Binding an acidic face of acyl carrier protein with an antibody Fv

The surface covered by this binder lay on an acyl carrier protein from Gammaproteobacteria. Its center was a helix rich in acidic side chains, bordered by hydrophobic patches and a loop.

Target sequence: MPDYQTCVDYILRVLESHNRGTRPLGEATDLVADIGLSSLQVMELIEKLEDHFDISIPLNILPDITTIGDLAARLRDLDG

Starting Fv: VH: QVQLQQSGADLVRPGASVKLSCTASGFNSISNLIHWVKQRPEQGLEWIGRIDTDEGSTKYAPKFQDKATLTADTSSNTAYLQLSSLTSEDTAVYYCGRNAYTHSWGQGTTLTVSS VL: DIVMTQSQKLMSTSVGDRVSITCKASQIDEHPLAWYQQKPGQSPKPLIYLASIRITGVPDRFTGSGSGTDFTLTINNVQSDDLADYFCLQKEGRLKTFGAGTKLELK

Computed backbone of the complex, before any changes:
């Protein structure tokens, strides 16, 4: 599994193409509150990340994930 | 938000190859995955594989690894499913979809393999 | 590989009934189970994801439940419009695995 910063950088790249606002994105950015992702869009992001990193993300962690950094830390920890 | 338009029905002979298309519009930028599914008449659904149209990577179900080839043309937002060495077992409706969990699929392409 | 088993291929019911369609995974998977509905001549449509969350527009008489290896789609107060094939879907890593389907019909 890539390190934390590699995960952050990829998540940022995926979300920047979707982000229509003027607010800069960073690891502290809230996926729902700041970017406005719906629950379905979060699921699409999860599938994209699983596919890119060739891992399986257990979705019981979703309630604990709020920010880009939260997601990146969980991806790093999966040792997939 | 994503609309998927699939190529029309095709009738082909055994032993040939065919290339089915799936064009996306109203594109959601979070995911560029296109999944392909096979459904034989009055049978269940079989996942063939998926392609990431942005990164070009592919993954196949083991059953289809020697049968199917997935490609994409990013300039036209089109994904392709190529099926080789066709037999009557390949007669089916083929669907494309953006996300297997949450989106309706394209309208389907009927492939008939007959002598 | 995960095998998804829908033990009932055909279920007969009456309008107003409650039916439960089951799906069993061959091994525990922490990934969400999804349910699809397919009416004759139509493409499959999503109903439920994450085992229990309804897709927008799906009537609340459709409920999903279960975890681990045992999952259930329940249809309360069955309507004639609910007559369709129902498929479960789960993934293992990047692979997607469908159940064989359960056809729901009127008696």
């Amino acid at each position: 599994m890539p390190d934390y910063q590699t995960c952050v950088d990829y998540i940022l790249r995926v979300l920047e193409s979707h982000n229509r606002g003027t607010r800069p994105l960073g690891e502290a950015t809230d996926l729902v509150a700041d970017i406005g992702l719906s629950s379905l869009q979060v699921m699409e992001l999860i599938e994209k990340l699983e596919d890119h990193f060739d891992i399986s993300i257990p979705l019981n962690i979703l309630p604990d994930i709020t920010t880009i950094g939260d997601l990146a830390a969980r991806l790093r920890d999966l040792d997939g | 938000q994503v609309q998927l338009q699939q190529s029309g029905a095709d009738l082909v002979r055994p032993g040939a190859s065919v290339k089915l298309s799936c064009t996306a519009s109203g594109f959601n930028s979070i995911s560029n995955l296109i999944h392909w599914v096979k459904q034989r008449p009055e049978q269940g659904l079989e996942w063939i594989g998926r392609i990431d149209t942005d990164e070009g990577s592919t993954k196949y179900a083991p059953k289809f690894q020697d049968k199917a080839t997935l490609t994409a043309d990013t300039s036209s937002n089109t994904a392709y499913l190529q099926l080789s060495s066709l037999t009557s077992e390949d007669t089916a409706v083929y669907y494309c979809g953006r996300n297997a969990y949450t989106h309706s699929w394209g309208q389907g392409t009927t492939l008939t393999v007959s002598s | 590989d995960i095998v998804m088993t829908q033990s009932q291929k055909l279920m007969s019911t009456s309008v107003g009934d409650r039916v439960s369609i089951t799906c069993k995974a061959s091994q525990i998977d922490e990934h969400p189970l999804a349910w699809y509905q397919q009416k004759p001549g139509q493409s499959p449509k999503p109903l439920i994801y994450l085992a229990s969350i309804r897709i927008t527009g799906v009537p609340d008489r459709f409920t999903g439940s279960g975890s681990g290896t045992d999952f259930t789609l329940t249809i309360n107060n069955v309507q004639s419009d609910d007559l369709a094939d129902y498929f479960c879907l789960q993934k293992e890593g990047r692979l997607k695995t469908f159940g064989a389907g359960t056809k729901l019909e009127l008696k």

All structures and outcomes here were computed predictions, and none was measured in an experiment. Binder residues are labelled VH or VL and numbered sequentially along each chain; unlabelled residues belong to the target. Each variant was built on the template, meaning the best design so far.

The first variant combined VH Ile30Met with VL Tyr49Gln. The isoleucine lay against His18, Leu37, Gln41 and Leu45, and the tyrosine against Leu40 and Met43. The variant was predicted to be as good a binder as the template, which was retained. Methionine reached Leu15 and Glu44, while glutamine made no lasting contact, so a gain may have offset a loss.

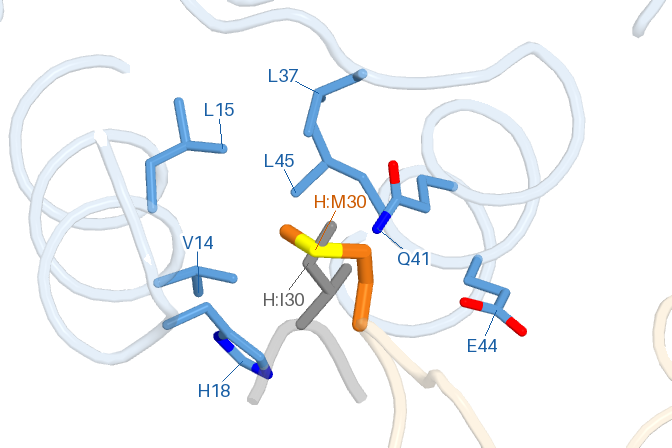
VH Ile30Met is shown with the old side chain gray, the new one orange, and target residues including Leu15, His18 and Leu37 blue. Each close-up shows one of several predicted models, with close polar atoms joined by dashes; only those that persist from model to model count as bonds in the text.

VH Asn32Leu was paired with VL His31Thr. The asparagine grazed Lys48, and the histidine hydrogen-bonded to Ser56. Together the changes appeared binding-neutral in the model and were not kept. Leucine found no steady partner and threonine only brushed Ser56, suggesting that the hydrogen bond was dispensable.

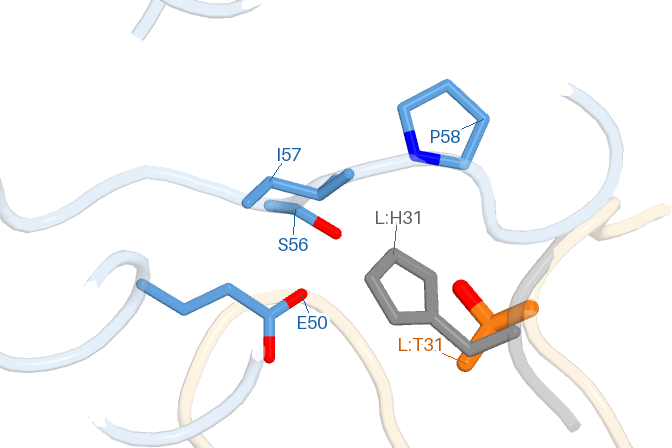
VL His31Thr is shown with Ser56, Ile57 and Pro58.

VH Ile30Thr with VH Ser57Gly replaced the isoleucine beside His18 and a serine that scarcely reached Asp51. Incorporating them was not expected to alter affinity, and the template stood. Threonine kept much of the packing and hydrogen-bonded to the backbone of Gln41 and Leu45, perhaps compensating for its smaller size.

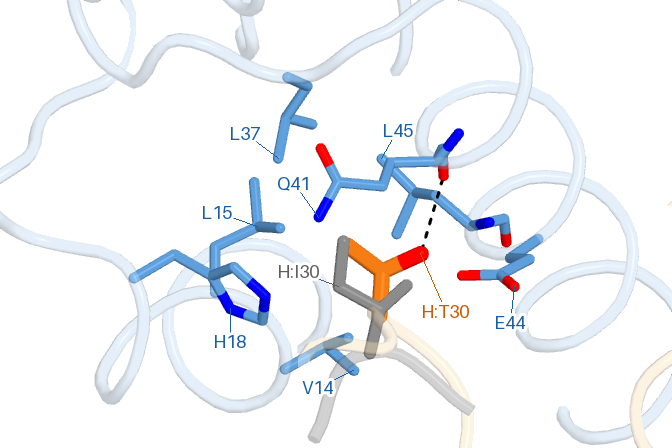
VH Ile30Thr is shown with His18, Leu37, Gln41 and Leu45.

VH Leu33Ile altered a residue resting on Glu47 and Asp51. After this change, the binder showed a predicted gain in affinity and became the template. Isoleucine touched the same two residues. Elsewhere, VH Asp54 gained a salt bridge to Lys48, while VH His103 lost Glu44 and VL Lys96 lost Glu47. Branching nearer the backbone may have adjusted the fit, but the contacts did not clearly explain the gain.

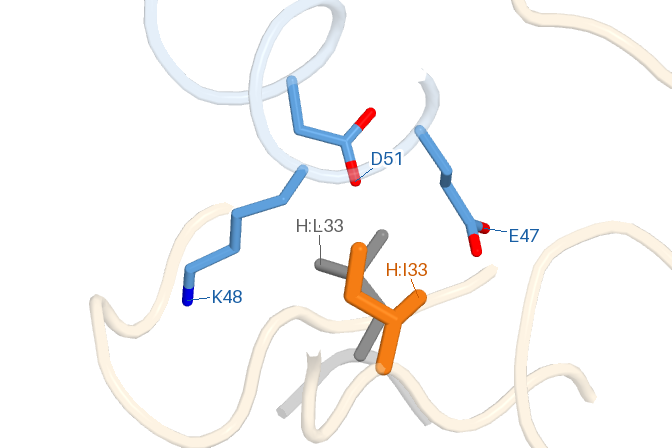
VH Leu33Ile is shown with Glu47, Lys48 and Asp51.

VH Ile30Glu came with VH Glu55Arg. The isoleucine occupied the patch around Leu37 and Leu45, and the glutamate hydrogen-bonded to Tyr10 and His52. Modelled binding was about as strong as in the template, so neither was kept. The new glutamate touched His18 and hydrogen-bonded to Gln41, while arginine lay on Tyr10, near the like charge of Arg13. Both sites seemed adaptable.

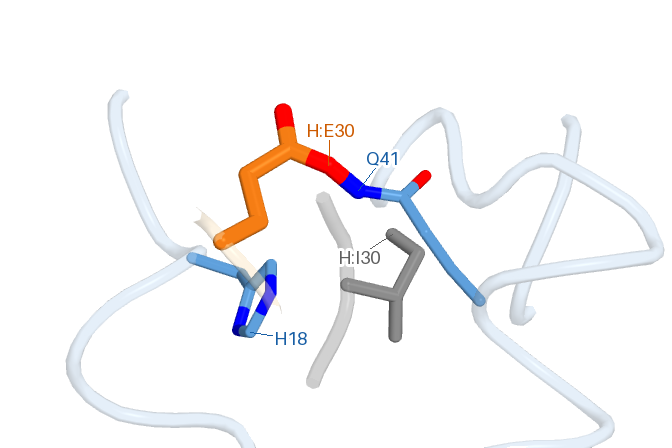
VH Ile30Glu is shown with His18 and Gln41, the old binder overlaid on the new pose.

VH Ile30Thr returned alongside VL Arg94Lys, which replaced an arginine salt-bridged to Asp54. This variant was computed to bind about as well as the template and was set aside. Threonine retained only His18 from the isoleucine's patch. Lysine preserved the salt bridge and touched Ile55, so either positive side chain seemed to serve there.

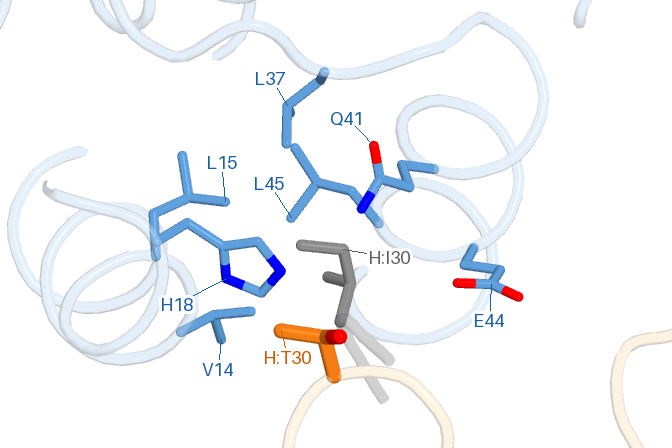
VH Ile30Thr is shown with Val14, His18, Leu37 and Leu45.

VH Ser57Lys lengthened the serine that skimmed Asp51. Taken on its own, it appeared to favor binding in the model and was carried forward. Lysine settled against Asp51, and VH Arg50 gained salt bridges to Glu47 and Glu50. A longer, positive side chain probably suited this cluster of carboxylates.

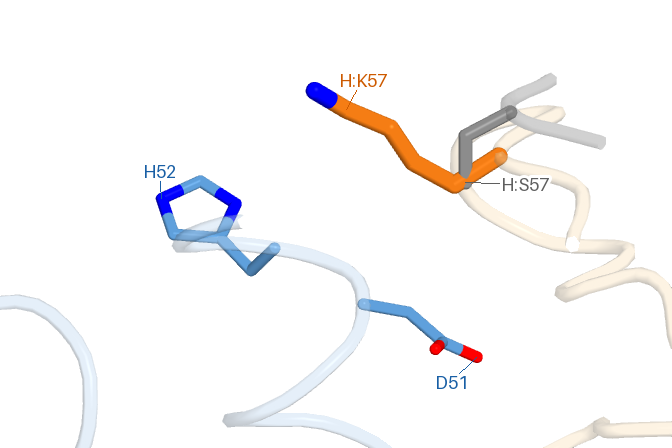
VH Ser57Lys is shown with Asp51 and His52.

VH Ala100Arg replaced a CDR-H3 alanine in marginal contact with Glu47. Incorporating it was predicted to reduce affinity sharply, and it was dropped. The arginine formed salt bridges to Glu47, Glu50 and Asp51, but VH Arg50 lost its bridges to the first two. The newcomer probably competed for acids that already had a partner.

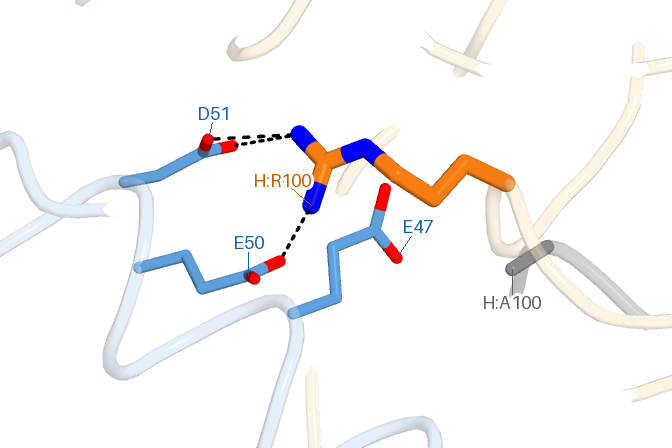
VH Ala100Arg is shown with Glu47, Glu50 and Asp51.

The same VH Ala100Arg change beside Glu47 was then joined by VH Asn32Val, at a position without steady contact. The binder showed a large predicted loss in affinity relative to the template, which stayed. Valine found no partner, arginine paired with Glu50, and VH Arg50 lost the same two bridges, again suggesting competition.

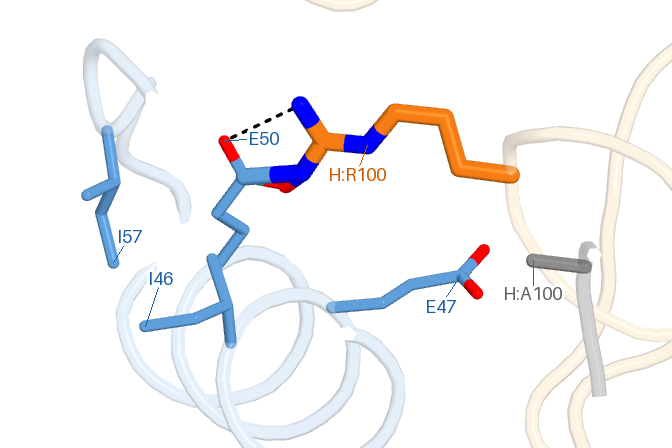
VH Ala100Arg is shown with Ile46, Glu47, Glu50 and Ile57.

VH Ser31Asp and VH Tyr101Leu replaced a serine touching Lys48 and a tyrosine lying on Leu40 and Met43. Modelled binding was stronger than in the template, and both were adopted. Locally this was puzzling, since aspartate sat near the like charge of Glu44 and leucine made no stable contact. However, VH Asn28 now met His18 and VH Ser29 hydrogen-bonded to the Val14 backbone, so CDR-H1 may have settled better. Neither change could be credited alone.

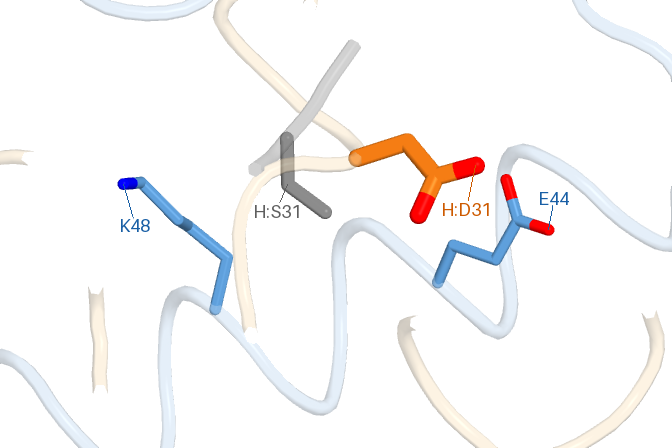
VH Ser31Asp is shown with Glu44 and Lys48.

VH Glu55Ser was combined with VL Arg94Tyr. The glutamate hydrogen-bonded to Tyr10 and His52, and the arginine bridged Asp51 and Asp54. The variant was predicted to be a far worse binder than the template and was discarded. Serine lost contact, and tyrosine merely grazed Ser56. Since lysine had been tolerated at VL 94, the missing positive charge was a plausible cause, although the serine may have contributed.

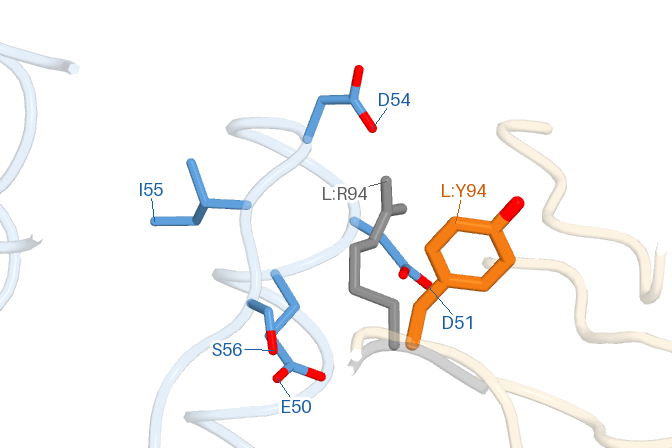
VL Arg94Tyr is shown with Asp51, Asp54 and Ser56.

VH Asp31Ile removed the negative charge next to Glu44. By itself it appeared binding-neutral in the model, and aspartate stayed. Isoleucine nestled against Glu44, Leu45 and Lys48, but VH Asn28 and VH Ser29 lost their hold on His18 and Val14, possibly cancelling the benefit.

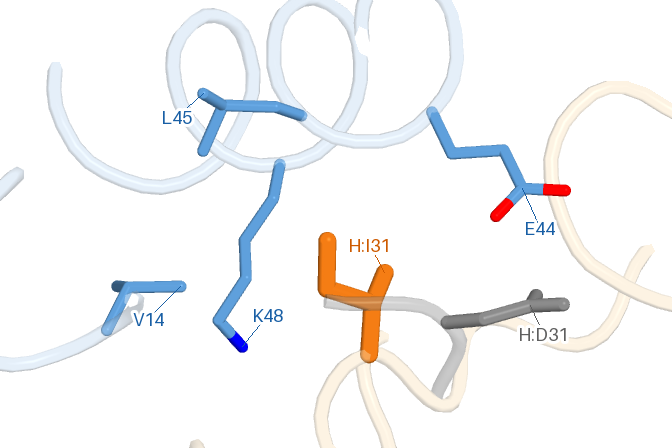
VH Asp31Ile is shown with Val14, Glu44, Leu45 and Lys48.

VH Arg50Gln replaced the CDR-H2 arginine that lay on Glu47 and bridged Glu50 and Asp51. Incorporating it was expected to reduce affinity, so arginine remained. Glutamine offered only a hydrogen bond to Asp51, and a neutral amide was probably a poor substitute for a positive charge among these acids.

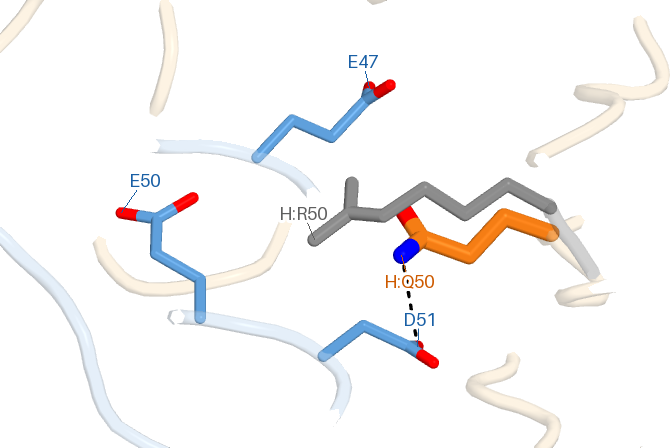
VH Arg50Gln is shown with Glu47, Glu50 and Asp51.

VL Leu33Gly removed a CDR-L1 side chain with no regular target contact. Afterward, the binder showed predicted parity in affinity with the template, which was kept. Glycine also stayed clear of the target, consistent with a position contributing little directly.

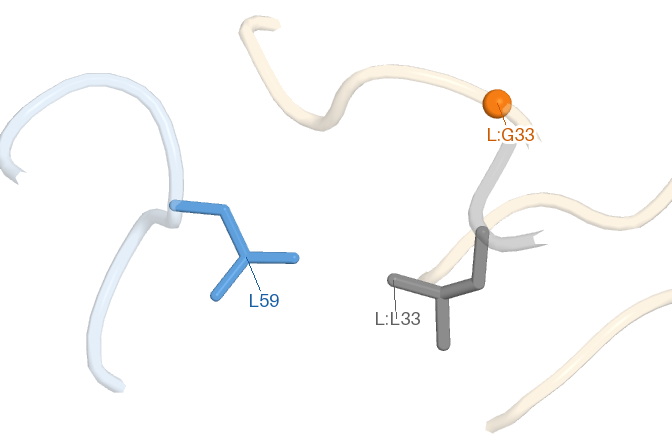
VL Leu33Gly is shown with Leu59.

VH Asn99Ser was paired with VL Lys96Arg. The asparagine touched Glu44 and hydrogen-bonded to its backbone, while the lysine formed a salt bridge with Glu47. Computed binding was stronger than in the template, and both were kept. Serine still touched Glu44, and arginine maintained the bridge. Its broad guanidinium group may have fitted Glu47 better, but the contacts neither explained the gain nor separated the two changes.

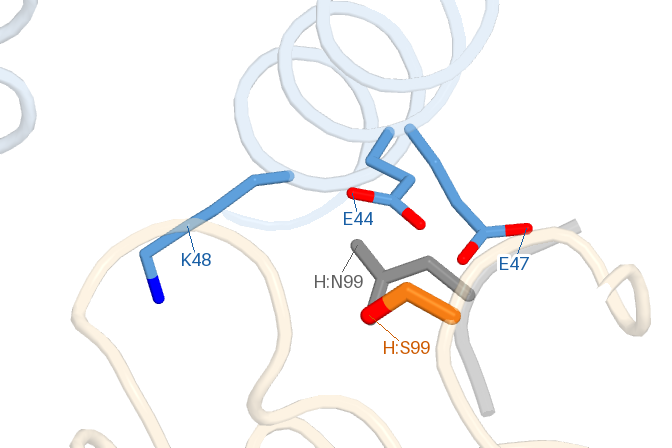
VH Asn99Ser is shown with Glu44, Glu47 and Lys48.

That variant was the best overall, with a confidently modelled interface and far better predicted binding than the starting Fv. It carried VH Ser31Asp, VH Leu33Ile, VH Ser57Lys, VH Asn99Ser, VH Tyr101Leu and VL Lys96Arg.

Final Fv: VH: QVQLQQSGADLVRPGASVKLSCTASGFNSIDNIIHWVKQRPEQGLEWIGRIDTDEGKTKYAPKFQDKATLTADTSSNTAYLQLSSLTSEDTAVYYCGRSALTHSWGQGTTLTVSS VL: DIVMTQSQKLMSTSVGDRVSITCKASQIDEHPLAWYQQKPGQSPKPLIYLASIRITGVPDRFTGSGSGTDFTLTINNVQSDDLADYFCLQKEGRLRTFGAGTKLELK

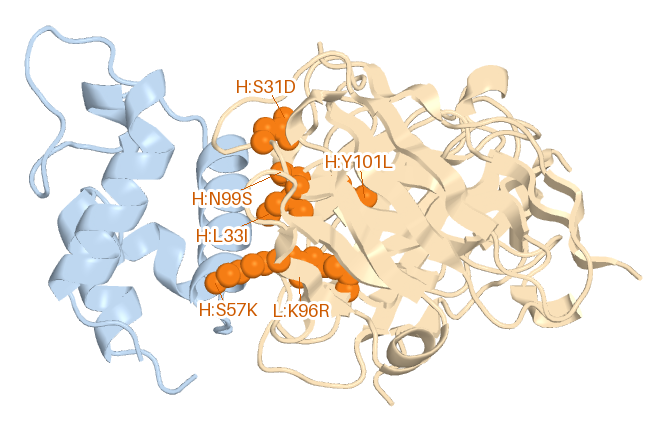
The final complex is shown with the target pale blue, the binder pale orange, and side chains differing from the start as orange spheres.

The predictions favored well-spaced positive charges along the acidic face: VH Arg50 against Glu47, Glu50 and Asp51, VL Lys91 against Glu50, VL Arg96 against Glu47, and arginine or lysine at VL 94 against Asp54. They also favored isoleucine at VH 33 and lysine at VH 57, which ended beside His52. VH Asp52 supplied the opposite charge for Lys48. Around this center, VL Tyr49, VL Leu50 and VL Pro32 covered hydrophobic surface on Leu40, Met43 and Leu59, while VH 30 accepted varied side chains. The changes to avoid, by these predictions, were neutralizing VH Arg50, placing a rival arginine at VH 100, and giving up the contacts of VL Arg94 and VH Glu55 together.